A tyrosine on an acidic loop is the landmark of this site on a minor tail protein from Caudoviricetes, the tailed bacteriophages. The binder is an antibody Fv that spans this loop and the neighbouring strands.

Target sequence: MKIVELTPVDDYGDEWVDGHIAFPLDQITAVVTVTVGEKTSTEVYAGATRQRVAEPYDVVLSRIGAQR

Starting binder: VH: QVQLQQSGPRLVRPSQTLSLTCAISGDSVSNTRVVWSWIRQSPSRGLEWLGRTRYKSSWTDDYAVSVKSRITVNPDTSRNQFTLQLNSVTPEDTALYYCARDRLALVNSSNRFDYWGQGTLVTVSS VL: QSALTQPASVSGSPGQSITISCTGTSSDPNAYRYFSWYQQHPDKAPKVLLYENSKRASGVSSRFSGSKSGNTASLTISGLQAEDQADYHCSSLDSNARWVFGGGTKLTVL

The two are predicted to dock like this:
Amino acid sequence: MKIVELTPVDDYGDEWVDGHIAFPLDQITAVVTVTVGEKTSTEVYAGATRQRVAEPYDVVLSRIGAQR
Amino acid sequence: QVQLQQSGPRLVRPSQTLSLTCAISGDSVSNTRVVWSWIRQSPSRGLEWLGRTRYKSSWTDDYAVSVKSRITVNPDTSRNQFTLQLNSVTPEDTALYYCARDRLALVNSSNRFDYWGQGTLVTVSS
Amino acid sequence: QSALTQPASVSGSPGQSITISCTGTSSDPNAYRYFSWYQQHPDKAPKVLLYENSKRASGVSSRFSGSKSGNTASLTISGLQAEDQADYHCSSLDSNARWVFGGGTKLTVL
């Protein structure tokens, strides 16, 4: 099973200390840019999961593409 | 089981500092998976979020714009509590004050105030 | 005036369904993305019913359901019961991740 590993961020815009999250590629249904204040992050939808990540939109797409 | 127990004065004079304490049992004020907030309630404004403190790698705070110049929320790890200080109060600060715990939105967003203190009615008058 | 607008009051008869709306007034797509709902009986602290628009908190009856369409969140109570008579508050984060509460809705069970 192919996965993509990303850096989780909470809804306040803060990275989780030593946090990691991995998504099975076949479960990702959407990737969306989200802004909090002046900071831009990315929200990943996978199955019933919604998770904000620190990586920019284009980095997330690049990592998904690298796994194909 | 988490419990939030509030304490502090019921009457404060205008221009003084309102100070309230929220003692925590069943959790730690330094728990990195939660955020500690103060919220007040009045008939004219309803529920109004005032500010929060959280621990991650260090303590960070954020405050509502309406009170930002006058408010401080301070954690106290040795007593496992956090306090509200609101300076230069006026009668408009008369309200029922609550402390509350907010769960962090990590994986499947969990942002909600799941535990509340019992409330402290604070009257600001001469 | 709150940035989240709720009706001041709603009413319903036992057994009916009622819906309480909560609308964000900002056009900023990064504001008010996820809503929580709180029930408050007289002289009690609020208690969370729903979070993330539609997820029920532990122990909350399936008669409470929620949804969001555009900037408007909705709380629906089906099979209305006398004990549902309370104030209901919505809440969400603005574009700076600061909490905002709606003005509250008083539900009267007739």

All structures and binding effects described here are computed predictions, not measurements. Residues are numbered sequentially along each chain, not by an antibody scheme. Each mutant is built on, and compared with, the best design so far, called the parent sequence.

For the mutant combining heavy-chain alanine 105 to leucine and valine 107 to isoleucine, predicted engagement of the target is essentially unchanged. Both positions lie in CDR-H3, the third heavy-chain binding loop. Position 105 only grazes the target with either side chain. Position 107 trades a backbone hydrogen bond to target Gln51 for packing against target Thr49, apparently an even exchange. Neither mutation is kept.

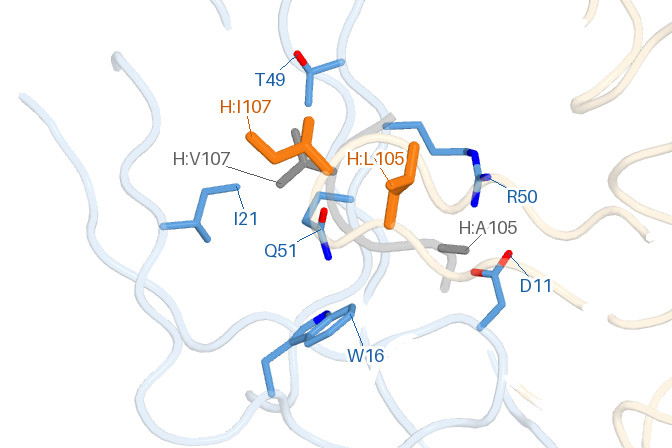
Heavy-chain alanine 105 to leucine and valine 107 to isoleucine, with old side chains gray, new ones orange, and target residues including Trp16, Thr49 and Gln51 blue. Each close-up shows one of several predicted models, with close polar atoms joined by dashes; the discussion ignores those that don't recur across predictions.

With heavy-chain leucine 104 to tyrosine and light-chain arginine 33 to glycine, the binder likely ranks alongside the parent sequence. In CDR-H3, the leucine rests on target Tyr12, whereas the tyrosine lies against target Val9, Asp10 and Trp16 and hydrogen-bonds to Gln51 and the Val9 backbone. In CDR-L1, glycine gives up the arginine's salt bridge to target Glu43 and its contact with Val34. A gain may be cancelling a loss, and neither mutation is carried forward.

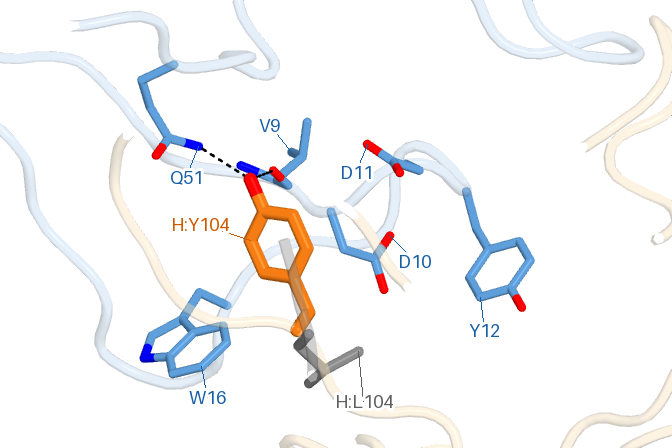
Heavy-chain leucine 104 to tyrosine, with target Val9, Asp10, Tyr12, Trp16 and Gln51.

Once light-chain tyrosine 34 to glutamate is introduced, the modelled interaction stays about the same. This CDR-L1 tyrosine hydrogen-bonds to target Glu43 and Arg50 and leans on the latter. Glutamate instead forms a salt bridge with that arginine, which plausibly compensates for the missing ring. The parent sequence retains tyrosine.

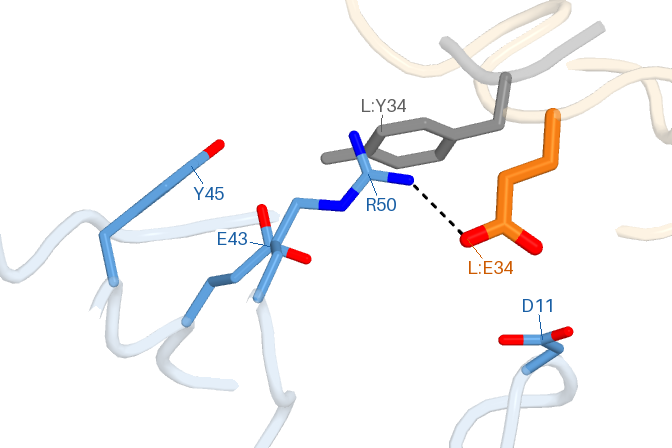
Light-chain tyrosine 34 to glutamate, with target Glu43, Tyr45 and Arg50.

With heavy-chain asparagine 111 to proline in place, the binder is predicted to outperform the parent sequence by a wide margin. The CDR-H3 asparagine touches and hydrogen-bonds to target Asp11, while proline has no stable contact in this model. Elsewhere, heavy-chain Arg112 gains a salt bridge to target Asp11 and light-chain Arg33 a hydrogen bond to target Tyr45, although some hydrogen bonds to target Arg50 disappear. Proline restricts backbone rotation, so it may favor a loop shape that suits the site, but the contacts alone do not explain the gain. This mutant becomes the parent sequence.

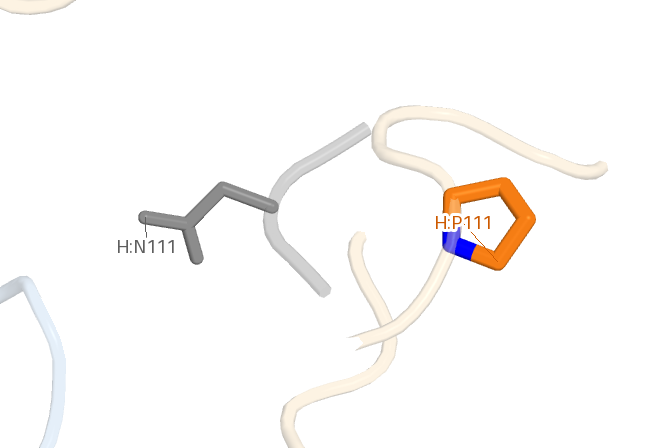
Heavy-chain asparagine 111 to proline, with the old binder superimposed on the new pose.

Following heavy-chain arginine 52 to serine and light-chain asparagine 30 to aspartate, the binder is expected to bind more weakly. The CDR-H2 arginine lies against target Tyr12, and the CDR-L1 asparagine touches target Thr35 and hydrogen-bonds to its backbone. Neither replacement holds a contact. Serine is probably too short, and aspartate lacks the amide's hydrogen-bond donor, so either could be responsible. Both are dropped.

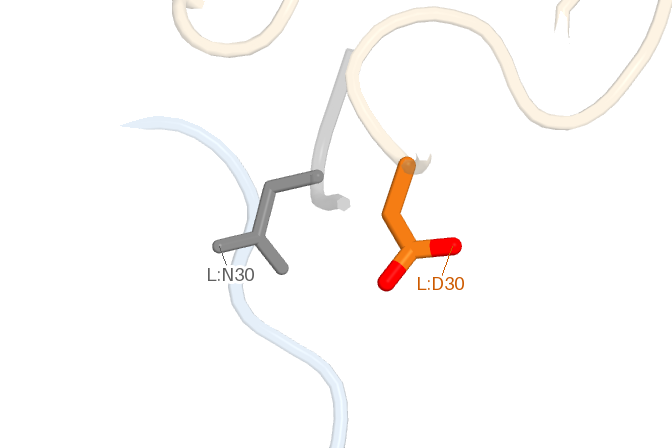
Light-chain asparagine 30 to aspartate, with the old binder superimposed on the new pose.

Heavy-chain alanine 105 to glutamate, together with arginine 112 to tyrosine, is likely an improvement. Within CDR-H3, position 105 still only brushes target Trp16, and the tyrosine gives up the arginine's salt bridge to target Asp11 without finding a partner. However, heavy-chain Asp102 now packs against target Tyr12, while heavy-chain Asn108 meets target Thr49 and hydrogen-bonds to the Ala48 backbone. The benefit may come from the loop settling differently, and it cannot be assigned to either mutation alone. Both join Pro111 in the parent sequence's heavy chain.

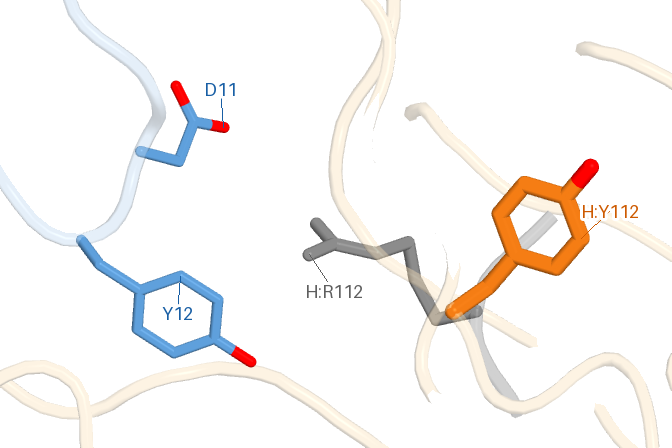
Heavy-chain arginine 112 to tyrosine, with target Asp11 and Tyr12.

For light-chain tyrosine 34 to glutamine, predicted engagement of the target wanes sharply. In the current parent sequence, the tyrosine hydrogen-bonds to target Glu43 and Tyr45 and lies against Glu43 and Arg50. Glutamine sustains none of this. Glutamate, tolerated here in an earlier background, can hold target Arg50 through charge, so glutamine may suffer from having neither a ring nor a charge. Tyrosine stays.

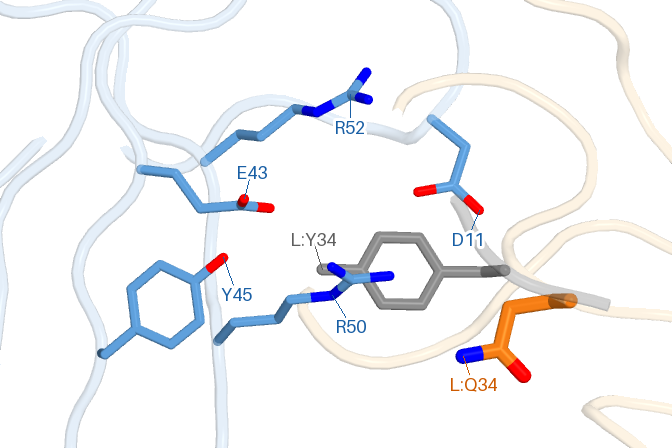
Light-chain tyrosine 34 to glutamine, with target Glu43, Tyr45 and Arg50.

With heavy-chain serine 109 to glycine, the binder likely ranks below the parent sequence. Either residue at this CDR-H3 position only skims target Asp11 and Arg50, so direct contacts explain little. Glycine may loosen the loop, consistent with neighbouring heavy-chain Asn108 losing its hydrogen bond to the target Ala48 backbone. Serine is retained.

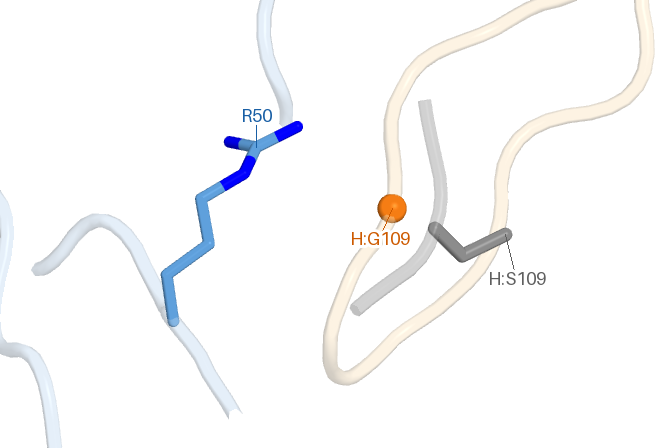
Heavy-chain serine 109 to glycine, with target Arg50.

Once heavy-chain asparagine 108 to arginine is introduced, the modelled interaction weakens greatly. The CDR-H3 asparagine fits against target Thr49 and hydrogen-bonds to the target backbone at Ala48 and Arg50, including a main-chain pairing with the latter. Arginine makes no lasting contact. A short amide seems to suit this close approach to a strand, where a long cation could also be repelled by target Arg50. The mutation is discarded.

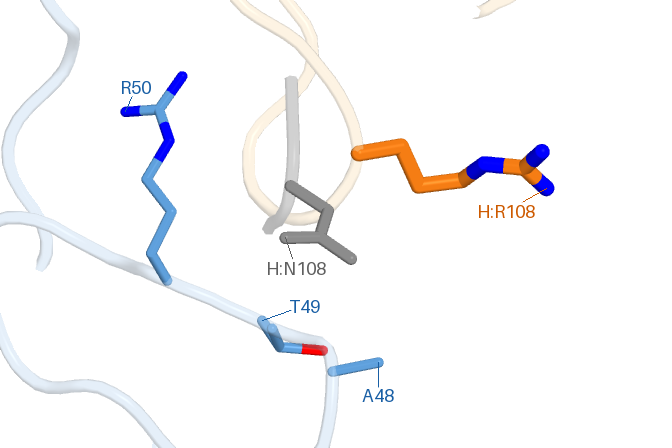
Heavy-chain asparagine 108 to arginine, with target Ala48, Thr49 and Arg50.

With heavy-chain arginine 33 to phenylalanine and arginine 54 to leucine in place, the binder is predicted to fall far short of the parent sequence. Position 33, in CDR-H1, rests against target Trp16 before and after. At position 54, in CDR-H2, leucine cannot replace the salt bridges to target Asp10 and Asp14. Lost charge pairing is the likelier cause, though the mutations are not tested separately. Both arginines remain.

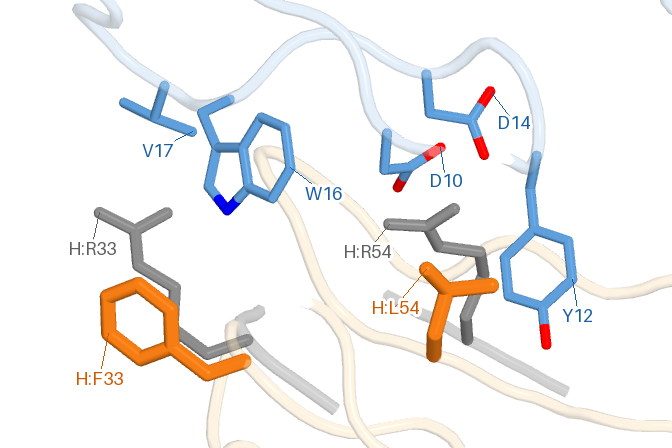
Heavy-chain arginine 33 to phenylalanine and arginine 54 to leucine, with target Asp10, Asp14 and Trp16.

Following heavy-chain aspartate 102 to arginine, the binder is expected to bind much more weakly. Locally this is surprising, because the CDR-H3 arginine still touches and hydrogen-bonds to target Tyr12 and adds a salt bridge to Asp11. Yet heavy-chain Asn108 loses target Ala48 and Thr49, and heavy-chain Pro111 loses the contact it now has with target Asp11. Accommodating the larger side chain may disturb the loop more than a salt bridge can repay. Aspartate is kept.

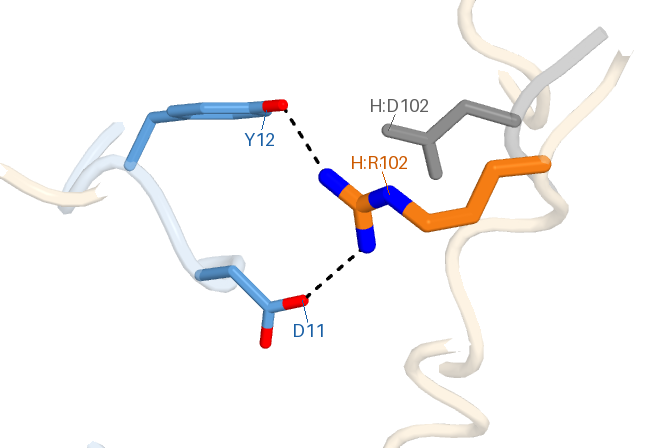
Heavy-chain aspartate 102 to arginine, with target Asp11 and Tyr12.

Heavy-chain valine 107 to serine, paired with light-chain arginine 33 to histidine, is likely a major setback. Serine preserves the backbone hydrogen bond to target Gln51 and adds packing there. Histidine touches target Val34 but lacks the arginine's salt bridge to target Glu43 and hydrogen bond to Tyr45. Those losses suggest a light-chain cause, with the caution that glycine is tolerated there alongside heavy-chain Tyr104 in an earlier background. Neither mutation is adopted.

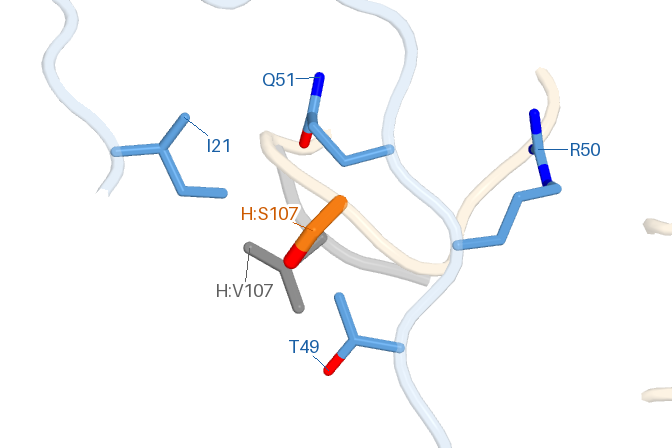
Heavy-chain valine 107 to serine, with target Ile21, Thr49, Arg50 and Gln51.

For the mutant carrying light-chain arginine 33 to tyrosine and asparagine 96 to leucine, computed engagement of the target falls steeply. The tyrosine reaches target Val34 and hydrogen-bonds to the Thr35 backbone, but the arginine's links to target Glu43 and Tyr45 are again lost. Position 96, in CDR-L3, stays on the fringe near target Gly37. The recurrence suggests that the arginine matters in this parent sequence, although no mutant isolates it. Both mutations are set aside.

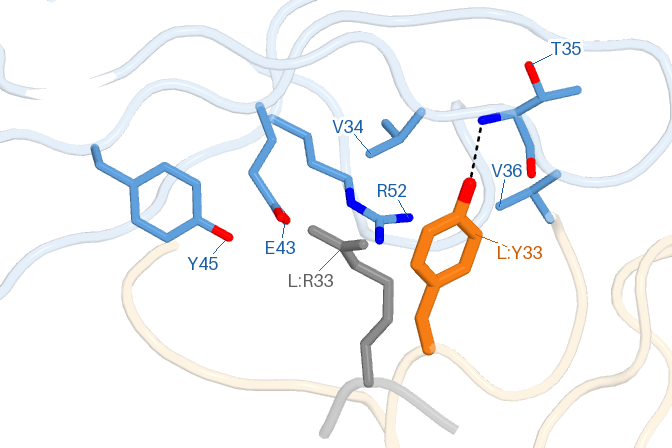
Light-chain arginine 33 to tyrosine, with target Val34, Thr35, Glu43 and Tyr45.

With light-chain asparagine 30 to leucine, the binder likely ranks far below the parent sequence. Leucine still touches target Thr35 but cannot reproduce the hydrogen bonds to its backbone and side chain. Nearby, light-chain Tyr34 loses its hold on target Glu43 and Tyr45. Since aspartate also fails to keep the backbone bond, the neutral amide probably helps anchor CDR-L1. Asparagine stays.

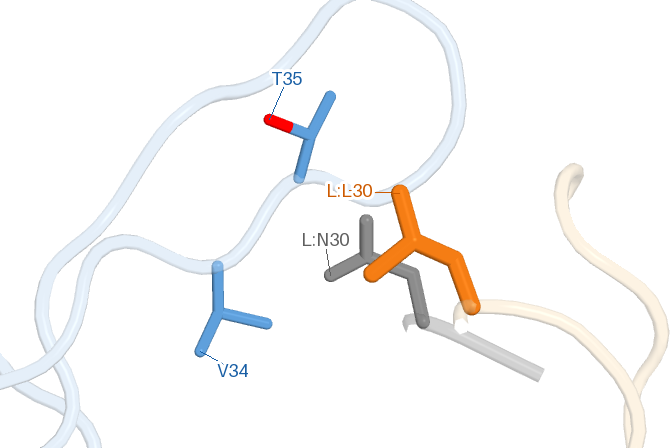
Light-chain asparagine 30 to leucine, with target Val34 and Thr35.

Once heavy-chain leucine 106 to lysine is introduced, the predicted interaction weakens markedly. The CDR-H3 leucine nestles against target Pro8 and Trp16, whereas lysine merely grazes the tryptophan. Heavy-chain Val107 and Asn108 also lose hydrogen bonds to the target. A charged side chain appears poorly suited to this nonpolar patch, and leucine is retained.

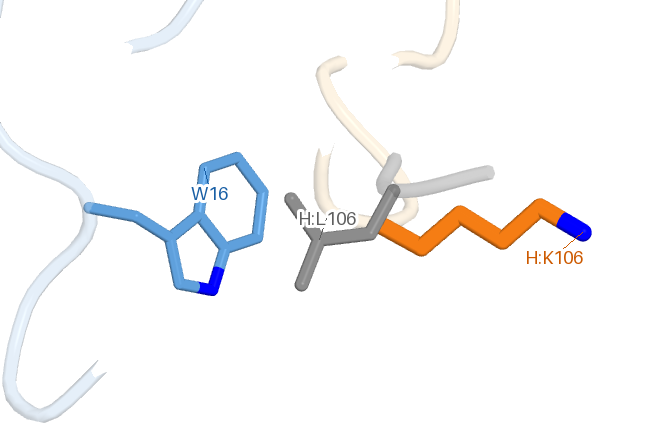
Heavy-chain leucine 106 to lysine, with target Trp16 and the old binder superimposed on the new pose.

The best design overall carries heavy-chain alanine 105 to glutamate, asparagine 111 to proline and arginine 112 to tyrosine. It is predicted to bind far better than the starting binder, with moderate confidence in the modelled interface.

Final binder: VH: QVQLQQSGPRLVRPSQTLSLTCAISGDSVSNTRVVWSWIRQSPSRGLEWLGRTRYKSSWTDDYAVSVKSRITVNPDTSRNQFTLQLNSVTPEDTALYYCARDRLELVNSSPYFDYWGQGTLVTVSS VL: QSALTQPASVSGSPGQSITISCTGTSSDPNAYRYFSWYQQHPDKAPKVLLYENSKRASGVSSRFSGSKSGNTASLTISGLQAEDQADYHCSSLDSNARWVFGGGTKLTVL

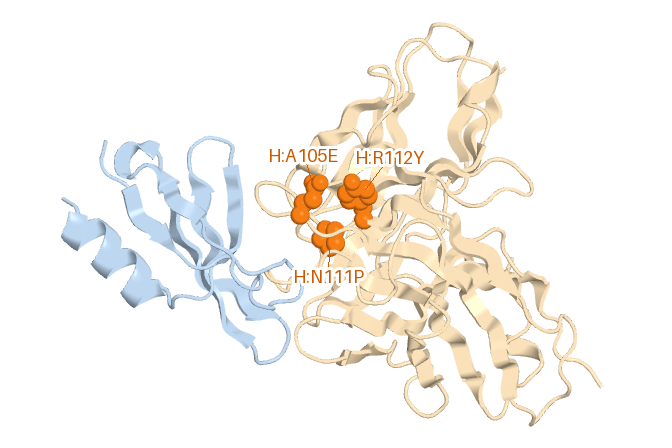
The whole final complex, with the target pale blue, the binder pale orange and the side chains that differ from the start as orange spheres.

Around the target's acidic loop, the predictions favor enclosing Tyr12 with packing from heavy-chain Arg52 and Leu104 and light-chain Leu93 and Ala97, plus hydrogen bonds from heavy-chain Asp102 and light-chain Trp99. They also favor a positive side chain at heavy-chain 54 for target Asp10 and Asp14, and a nonpolar one at heavy-chain 106 for target Pro8 and Trp16.

Along the strands, the preferred design uses short amides at heavy-chain 108 and light-chain 30 to hydrogen-bond to the target backbone. Light-chain 34 needs a ring or a negative charge to engage target Arg50, and arginine appears useful at light-chain 33 opposite target Glu43. Within CDR-H3, the predictions favor heavy-chain Pro111, which ends up against target Asp11 and Tyr12, along with the heavy-chain pair Glu105 and Tyr112, probably for their effect on loop shape. They argue against long cations at heavy-chain 102, 106 and 108, glycine at heavy-chain 109, and replacements that strip CDR-L1 of its polar contacts.